# Side-chain swaps in a minibinder against yeast RDL2

The site considered here, on the rhodanese domain of the mitochondrial thiosulfate sulfurtransferase RDL2 from Saccharomyces cerevisiae, poses a mixed chemical problem. A binder must cover a loop of mostly small residues while accommodating charged, hydroxyl-bearing and nonpolar side chains on the neighboring helices. All structures and outcomes below are computed, and none is confirmed by experiment.

Target sequence: PNDKKLLVDVREPKEVKDYKMPTTINIPVNSAPGALGLPEKEFHKVFQFAKPPHDKELIFLCAKGVRAKTAEELARSYGYENTGIYPGSITEWLAKGGADVK

Starting 73-residue minibinder: SEEVFRILLRLARENMEGLGFSDRTIREAIRRMLKGAPDLVERFRRPDSADPDTRQLVLNMLIFMARVVALNQ

Predicted starting complex, target first:
């Protein structure tokens, strides 16, 4: 497994319930845009998983890419220097049979 | 800054009245936004004169922070 990269799905929870990419966490950018600026304890209270460490590479994704770019900008403002955007979108991933990968 | 605080407070009054947050909670949420992300807030210092996407992002951030403040009470 690749412990240095973390896929971050920035869609709203109701969008994620139908399908989740493997090995992703969900930090919704529209309803929780300041999430990565929270202290660890508050982040954990809100999300029930650990806040990513600042040395982790965060790869953002959403349905069409626009929200992922916003999330990357916010993450960088909070000190996450290793960021990227998942190439394509989850819609494109699903269209290429991504749900059947494994 | 005090000017940015007033702009955010006005935004909250115009957009958050039906959400059930106390005035104290809203003010604390604003203080946390300004302390935690000063460069980001300065990029949005004119949320009411900015494009609609920028204004919506600032409002959503304020709502999120108010929820965090309320959760801690």

Initially, binder helix 4 lies across the target loop around P33, while helices 2 and 3 form salt bridges to target E42 and E73. Each candidate is compared with its parent, the best design so far. Residues belong to the binder unless marked as the target's.

## 1. G36M/L40I/R67Q

Loop residue G36 grazes target Y78, L40 in helix 3 grazes target L74, and R67 in helix 4 just reaches target S31. The change is predicted to hurt binding, and the parent stays. M36 meets target G37 and D39 meets target S77, but L57 leaves target T70 and M65 leaves target L38. The cost cannot be assigned to one swap.

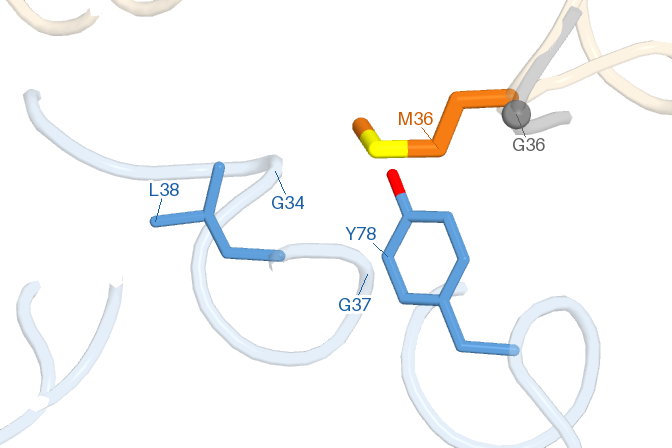
G36M, with the old residue gray, the new one orange, and target G34, G37, L38 and Y78 blue. Dashes in these pictures mark polar contacts in a single prediction; the text follows the consensus of the predictions, so the two can differ.

## 2. G36Q/R43M

G36 lies at the edge of target Y78, and R43 in helix 3 forms the salt bridge to target E73. Should these swaps be made, recognition is expected to continue about unaltered, so the parent is kept. Q36 makes only glancing contacts and M43 no steady ones, suggesting that this salt bridge is dispensable.

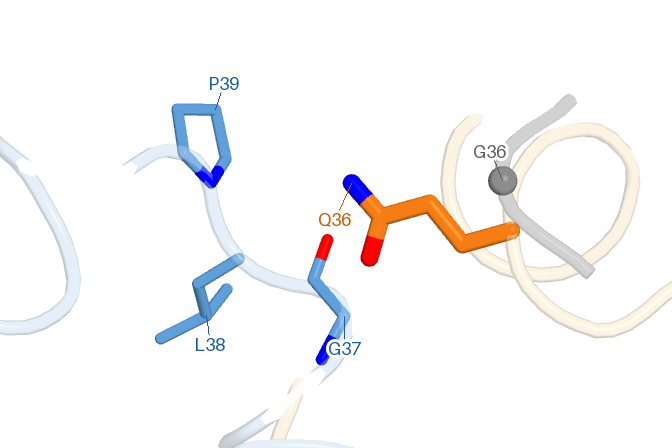
G36Q beside target G37, L38 and P39.

## 3. R46K/D48E

Both swaps conserve charge at loop positions without steady target contact. R46K/D48E makes predicted binding slightly stronger and becomes the parent. Neither new residue engages the target. Elsewhere, M61 gains target G34, while R43 loses its salt bridge and N60 leaves target P33. The contacts do not explain the gain.

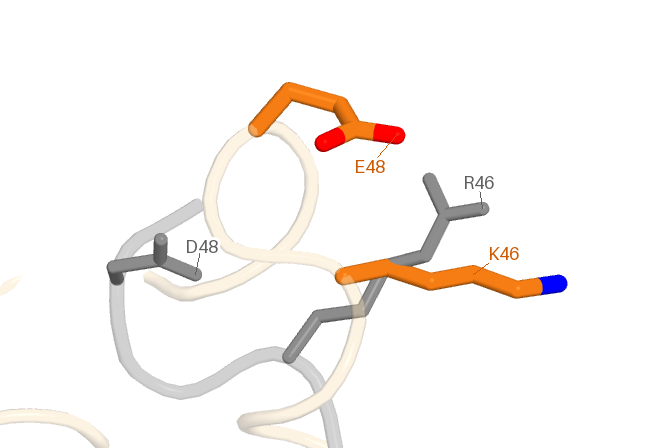
R46K/D48E, with no target residue near enough to draw.

## 4. I30V/R43L

Neither I30 in helix 2 nor R43 holds a target contact in this parent. The candidate is modelled to bind about equally well and is not retained. V30 and L43 also stay off the interface, again suggesting that position 43 needs no positive charge.

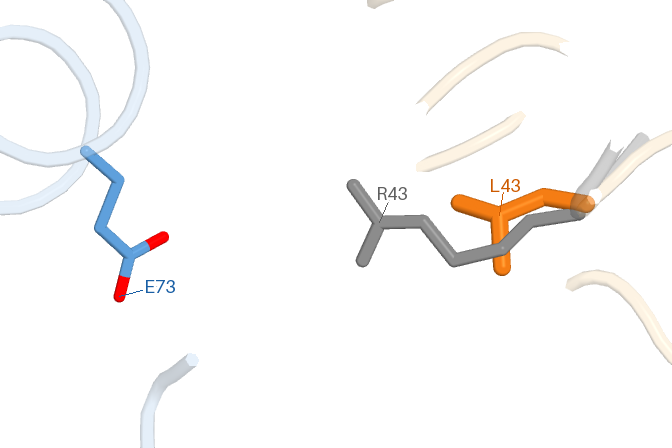
R43L with target E73.

## 5. F64T/N72H

In helix 4, F64 covers target S31 through A35 and L38, and N72 hydrogen-bonds to target E42. Following these swaps, the binder is expected to bind far less tightly, and the parent stands. No reliable bound arrangement emerges. Small, polar threonine probably cannot replace the ring's broad surface, although N72H may also contribute.

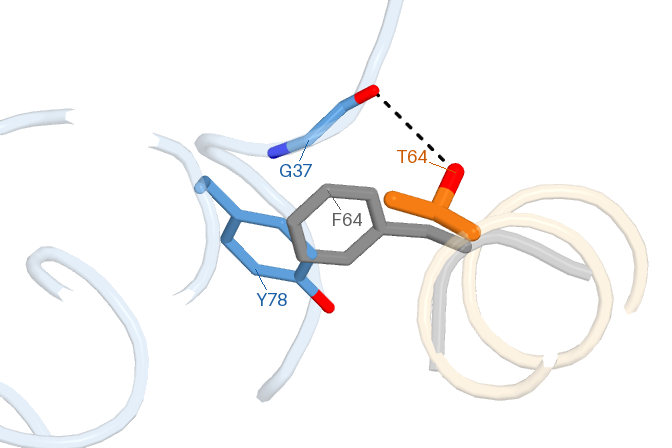
F64T near target G37 and Y78, with the parent overlaid on the new pose.

## 6. V41E/M61F

V41 in helix 3 has no steady target partner, whereas M61 in helix 4 rests on target P33 and G34. The change hurts predicted binding and is discarded. F61 keeps those partners, E41 finds none, and packing on target S77 and Y78 increases elsewhere, so the contacts leave the loss unexplained.

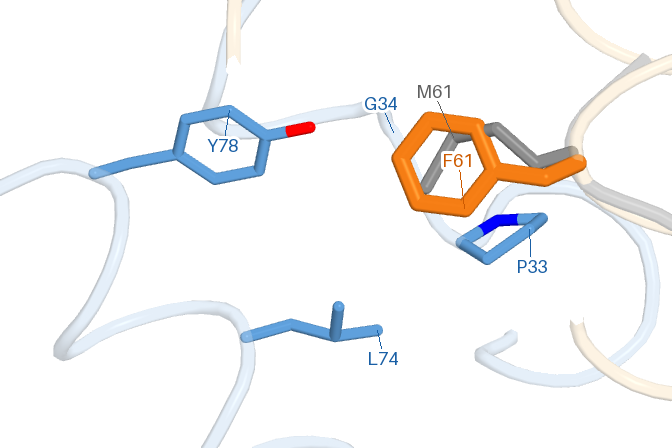
M61F among target P33, G34, L74 and Y78.

## 7. L57F/F64Y

L57 in helix 4 touches target P33 and T70, and F64 spans the target loop. With both swaps made, modelled recognition deteriorates sharply, and the parent remains. The binder cannot be placed with confidence. The tyrosine hydroxyl may be hard to bury against the loop, or F57 may crowd target P33.

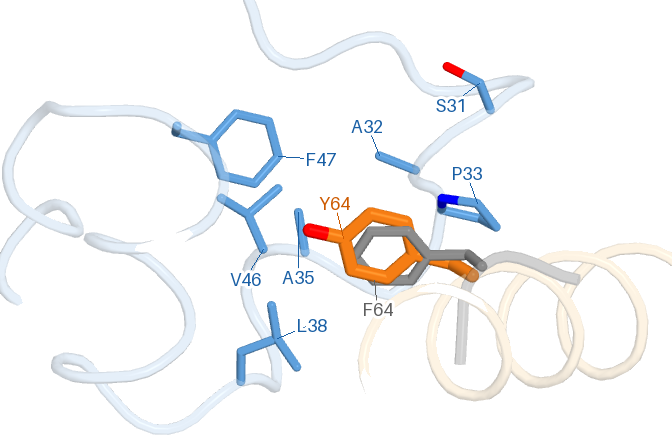
F64Y with target S31, A32, P33, A35, L38, V46 and F47.

## 8. I30V/A37P

I30 is off the interface, and loop residue A37 brushes target Y78. I30V/A37P makes computed binding stronger and is carried forward. P37 sits against target S77 and Y78, D39 hydrogen-bonds to target S77, and L40 settles on target L74 and S77. Since I30V brought no evident benefit in candidate 4, proline is the likelier cause, perhaps by stiffening the entry to helix 3.

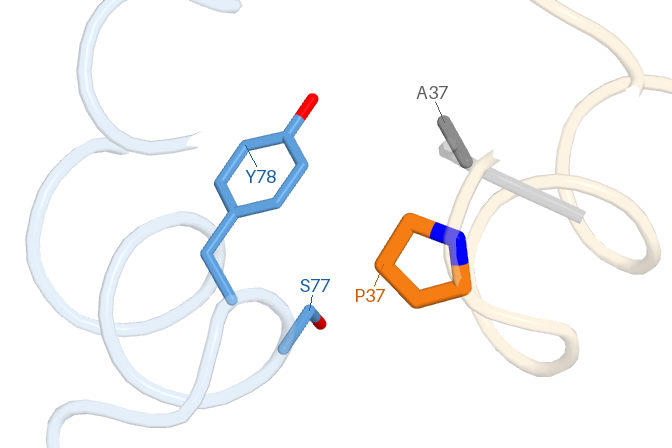
A37P beside target S77 and Y78, with the parent overlaid on the new pose.

## 9. D39K/F64L

D39 in helix 3 hydrogen-bonds to target S77, and F64 covers target A32 through A35 and L38. This candidate is predicted to bind far worse and is dropped. K39 loses the serine, and L64 reaches only target A32 and G34. Leucine may be too small to cover the loop, but this pair alone cannot separate the two losses.

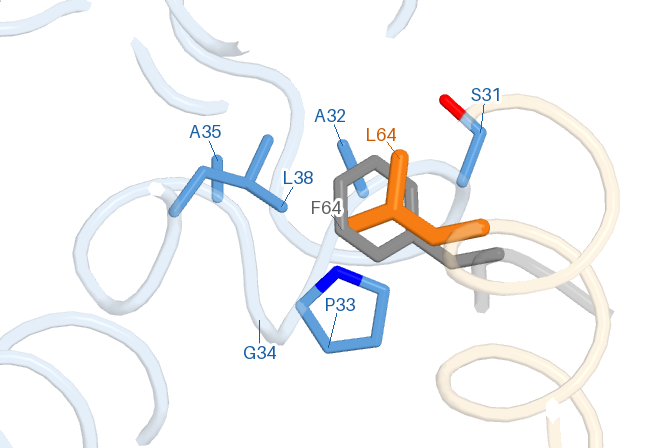
F64L against target S31 through A35 and L38.

## 10. L34V/D39K/E48D

D39, the partner of target S77, now changes alongside L34 in helix 2 and loop residue E48, both off the interface. Following these swaps, the binder is expected to bind about as tightly as the parent, which is retained. K39 again loses the serine, while M65 gains target L38. The hydrogen bond thus appears expendable, pointing to F64L as the main liability in candidate 9.

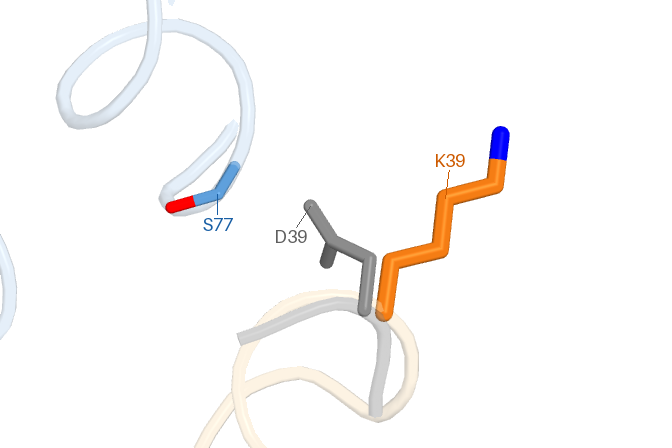
D39K with target S77.

## 11. L11F/P37A/E48D

P37 lies against target S77 and Y78, while L11 in helix 1 and E48 lack steady contacts. The change is computed to hurt binding and is not kept. A37 disengages, D39 loses its hydrogen bond, and L40 leaves target L74 and S77. This reverses the contact gains of candidate 8, supporting the inference that proline organizes this segment.

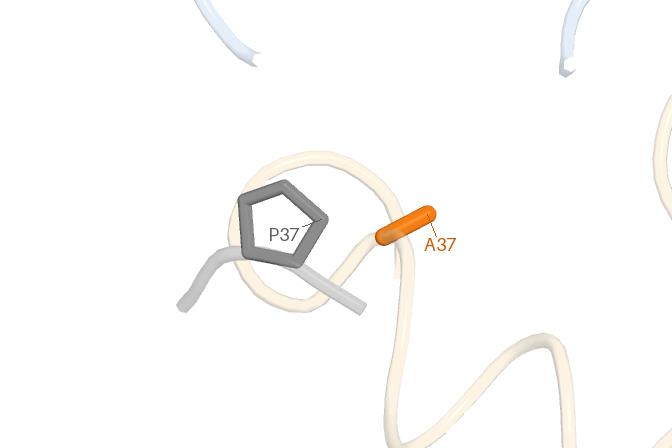
P37A, with the parent overlaid on the new pose and no target residue close enough to draw.

## 12. P37M/D39L

P37 touches target S77 and Y78, and D39 hydrogen-bonds to the same serine. Should both be replaced, recognition is predicted to deteriorate, so the parent stays. M37 still meets target Y78 and L39 meets target S77, but L40 loses target L74, S77 and Y78. Added hydrophobic bulk apparently does not substitute for proline's backbone restraint.

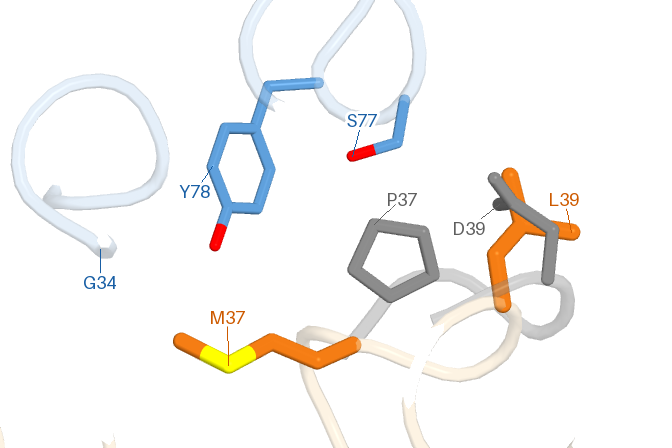
P37M/D39L near target G34, S77 and Y78.

## 13. G36Q/R55K/M65F

G36 now lacks steady target contact, as does R55 in helix 4, and M65 in that helix skims target Y78. The swaps make modelled binding slightly stronger, and the candidate becomes the parent. Q36 lies against target Y78 and hydrogen-bonds to it, F65 lightly touches target G34, L38 and Y78, and K55 stays clear. Q36 made no such bond in candidate 2, so P37 may help position it, although no swap is isolated here.

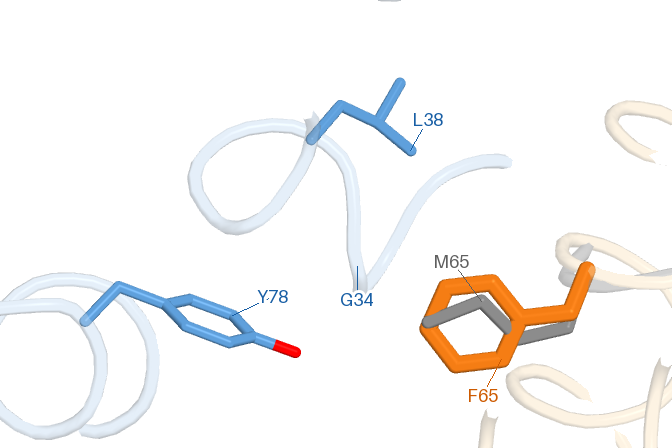
M65F with target G34, L38 and Y78.

## 14. L11F/T25I/L40N

L40 rests on target L74, S77 and Y78, while L11 and helix 2 residue T25 are off the interface. The candidate is predicted to bind about the same and is not adopted. N40 takes over from D39 in hydrogen-bonding to target S77, and R43 regains its salt bridge to target E73. These polar contacts may offset the lost packing.

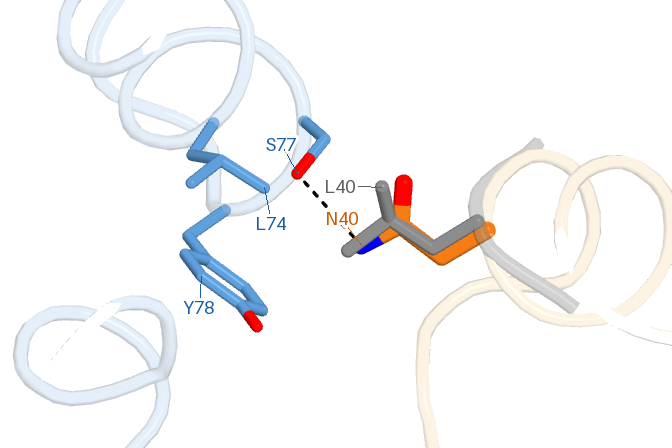
L40N beside target L74, S77 and Y78.

## 15. Q36T/N72Y

Q36 hydrogen-bonds to target Y78, and N72 to target E42 and K45. Following Q36T/N72Y, the binder is expected to bind far less tightly, and the parent is kept. T36 scarcely reaches target Y78. Y72 leans on target E42 and K45 but bonds instead to the backbone of target K41, and D39 and L40 lose target S77. Losing both amides' hydrogen bonds plausibly contributes, in unknown proportions.

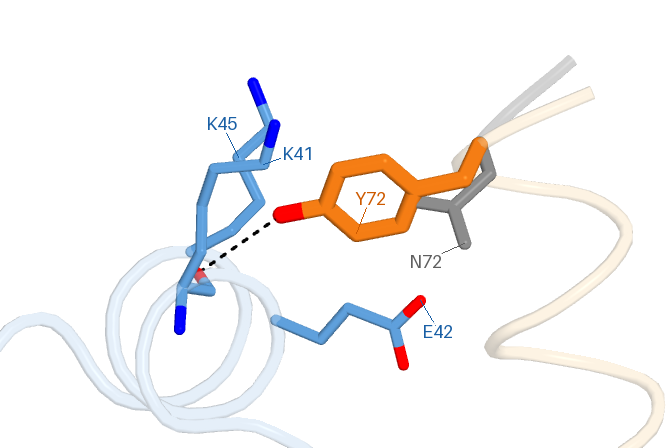
N72Y with target K41, E42 and K45.

## The resulting design

Candidate 13 is the best overall, carrying I30V/G36Q/A37P/R46K/D48E/R55K/M65F. It is predicted to bind far better than the start, with a confidently modelled interface.

Final sequence: SEEVFRILLRLARENMEGLGFSDRTIREAVRRMLKQPPDLVERFRKPESADPDTKQLVLNMLIFFARVVALNQ

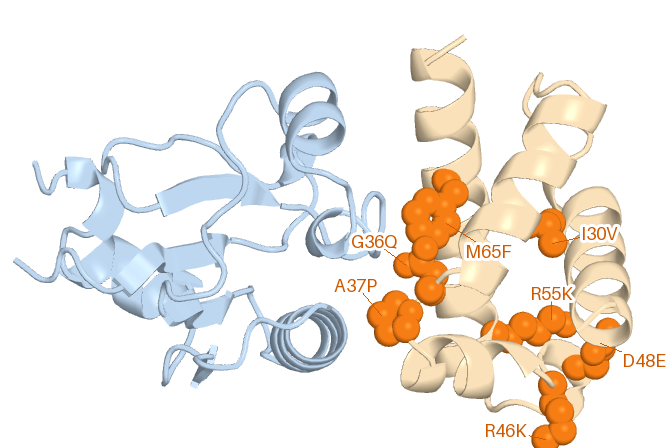
The final complex, with the target pale blue, the binder pale orange and side chains that differ from the start as orange spheres.

## What this target wants from a binder

The predictions favor a nonpolar center built around phenylalanine at 64, covering target A32 through A35 and L38 and flanked by L57, M61, V68 and L71. Polar contacts border it: N60 bonds to the backbone of target N30, R32 pairs with target E42, and N72 bonds to target E42 and K45.

At the patch formed by target L74, S77 and Y78, the predictions favor proline at 37 and, more tentatively, glutamine at 36. Leucine or asparagine can serve at 40, and the original charges at 39 and 43 appear optional.

The predictions argue against replacing F64, since candidates with threonine, leucine or tyrosine there all fare far worse, as do those with a ring at 72. Removing P37 also accompanies weaker modelled binding. Each of these swaps comes with others, so the preferences are inferred from recurring patterns.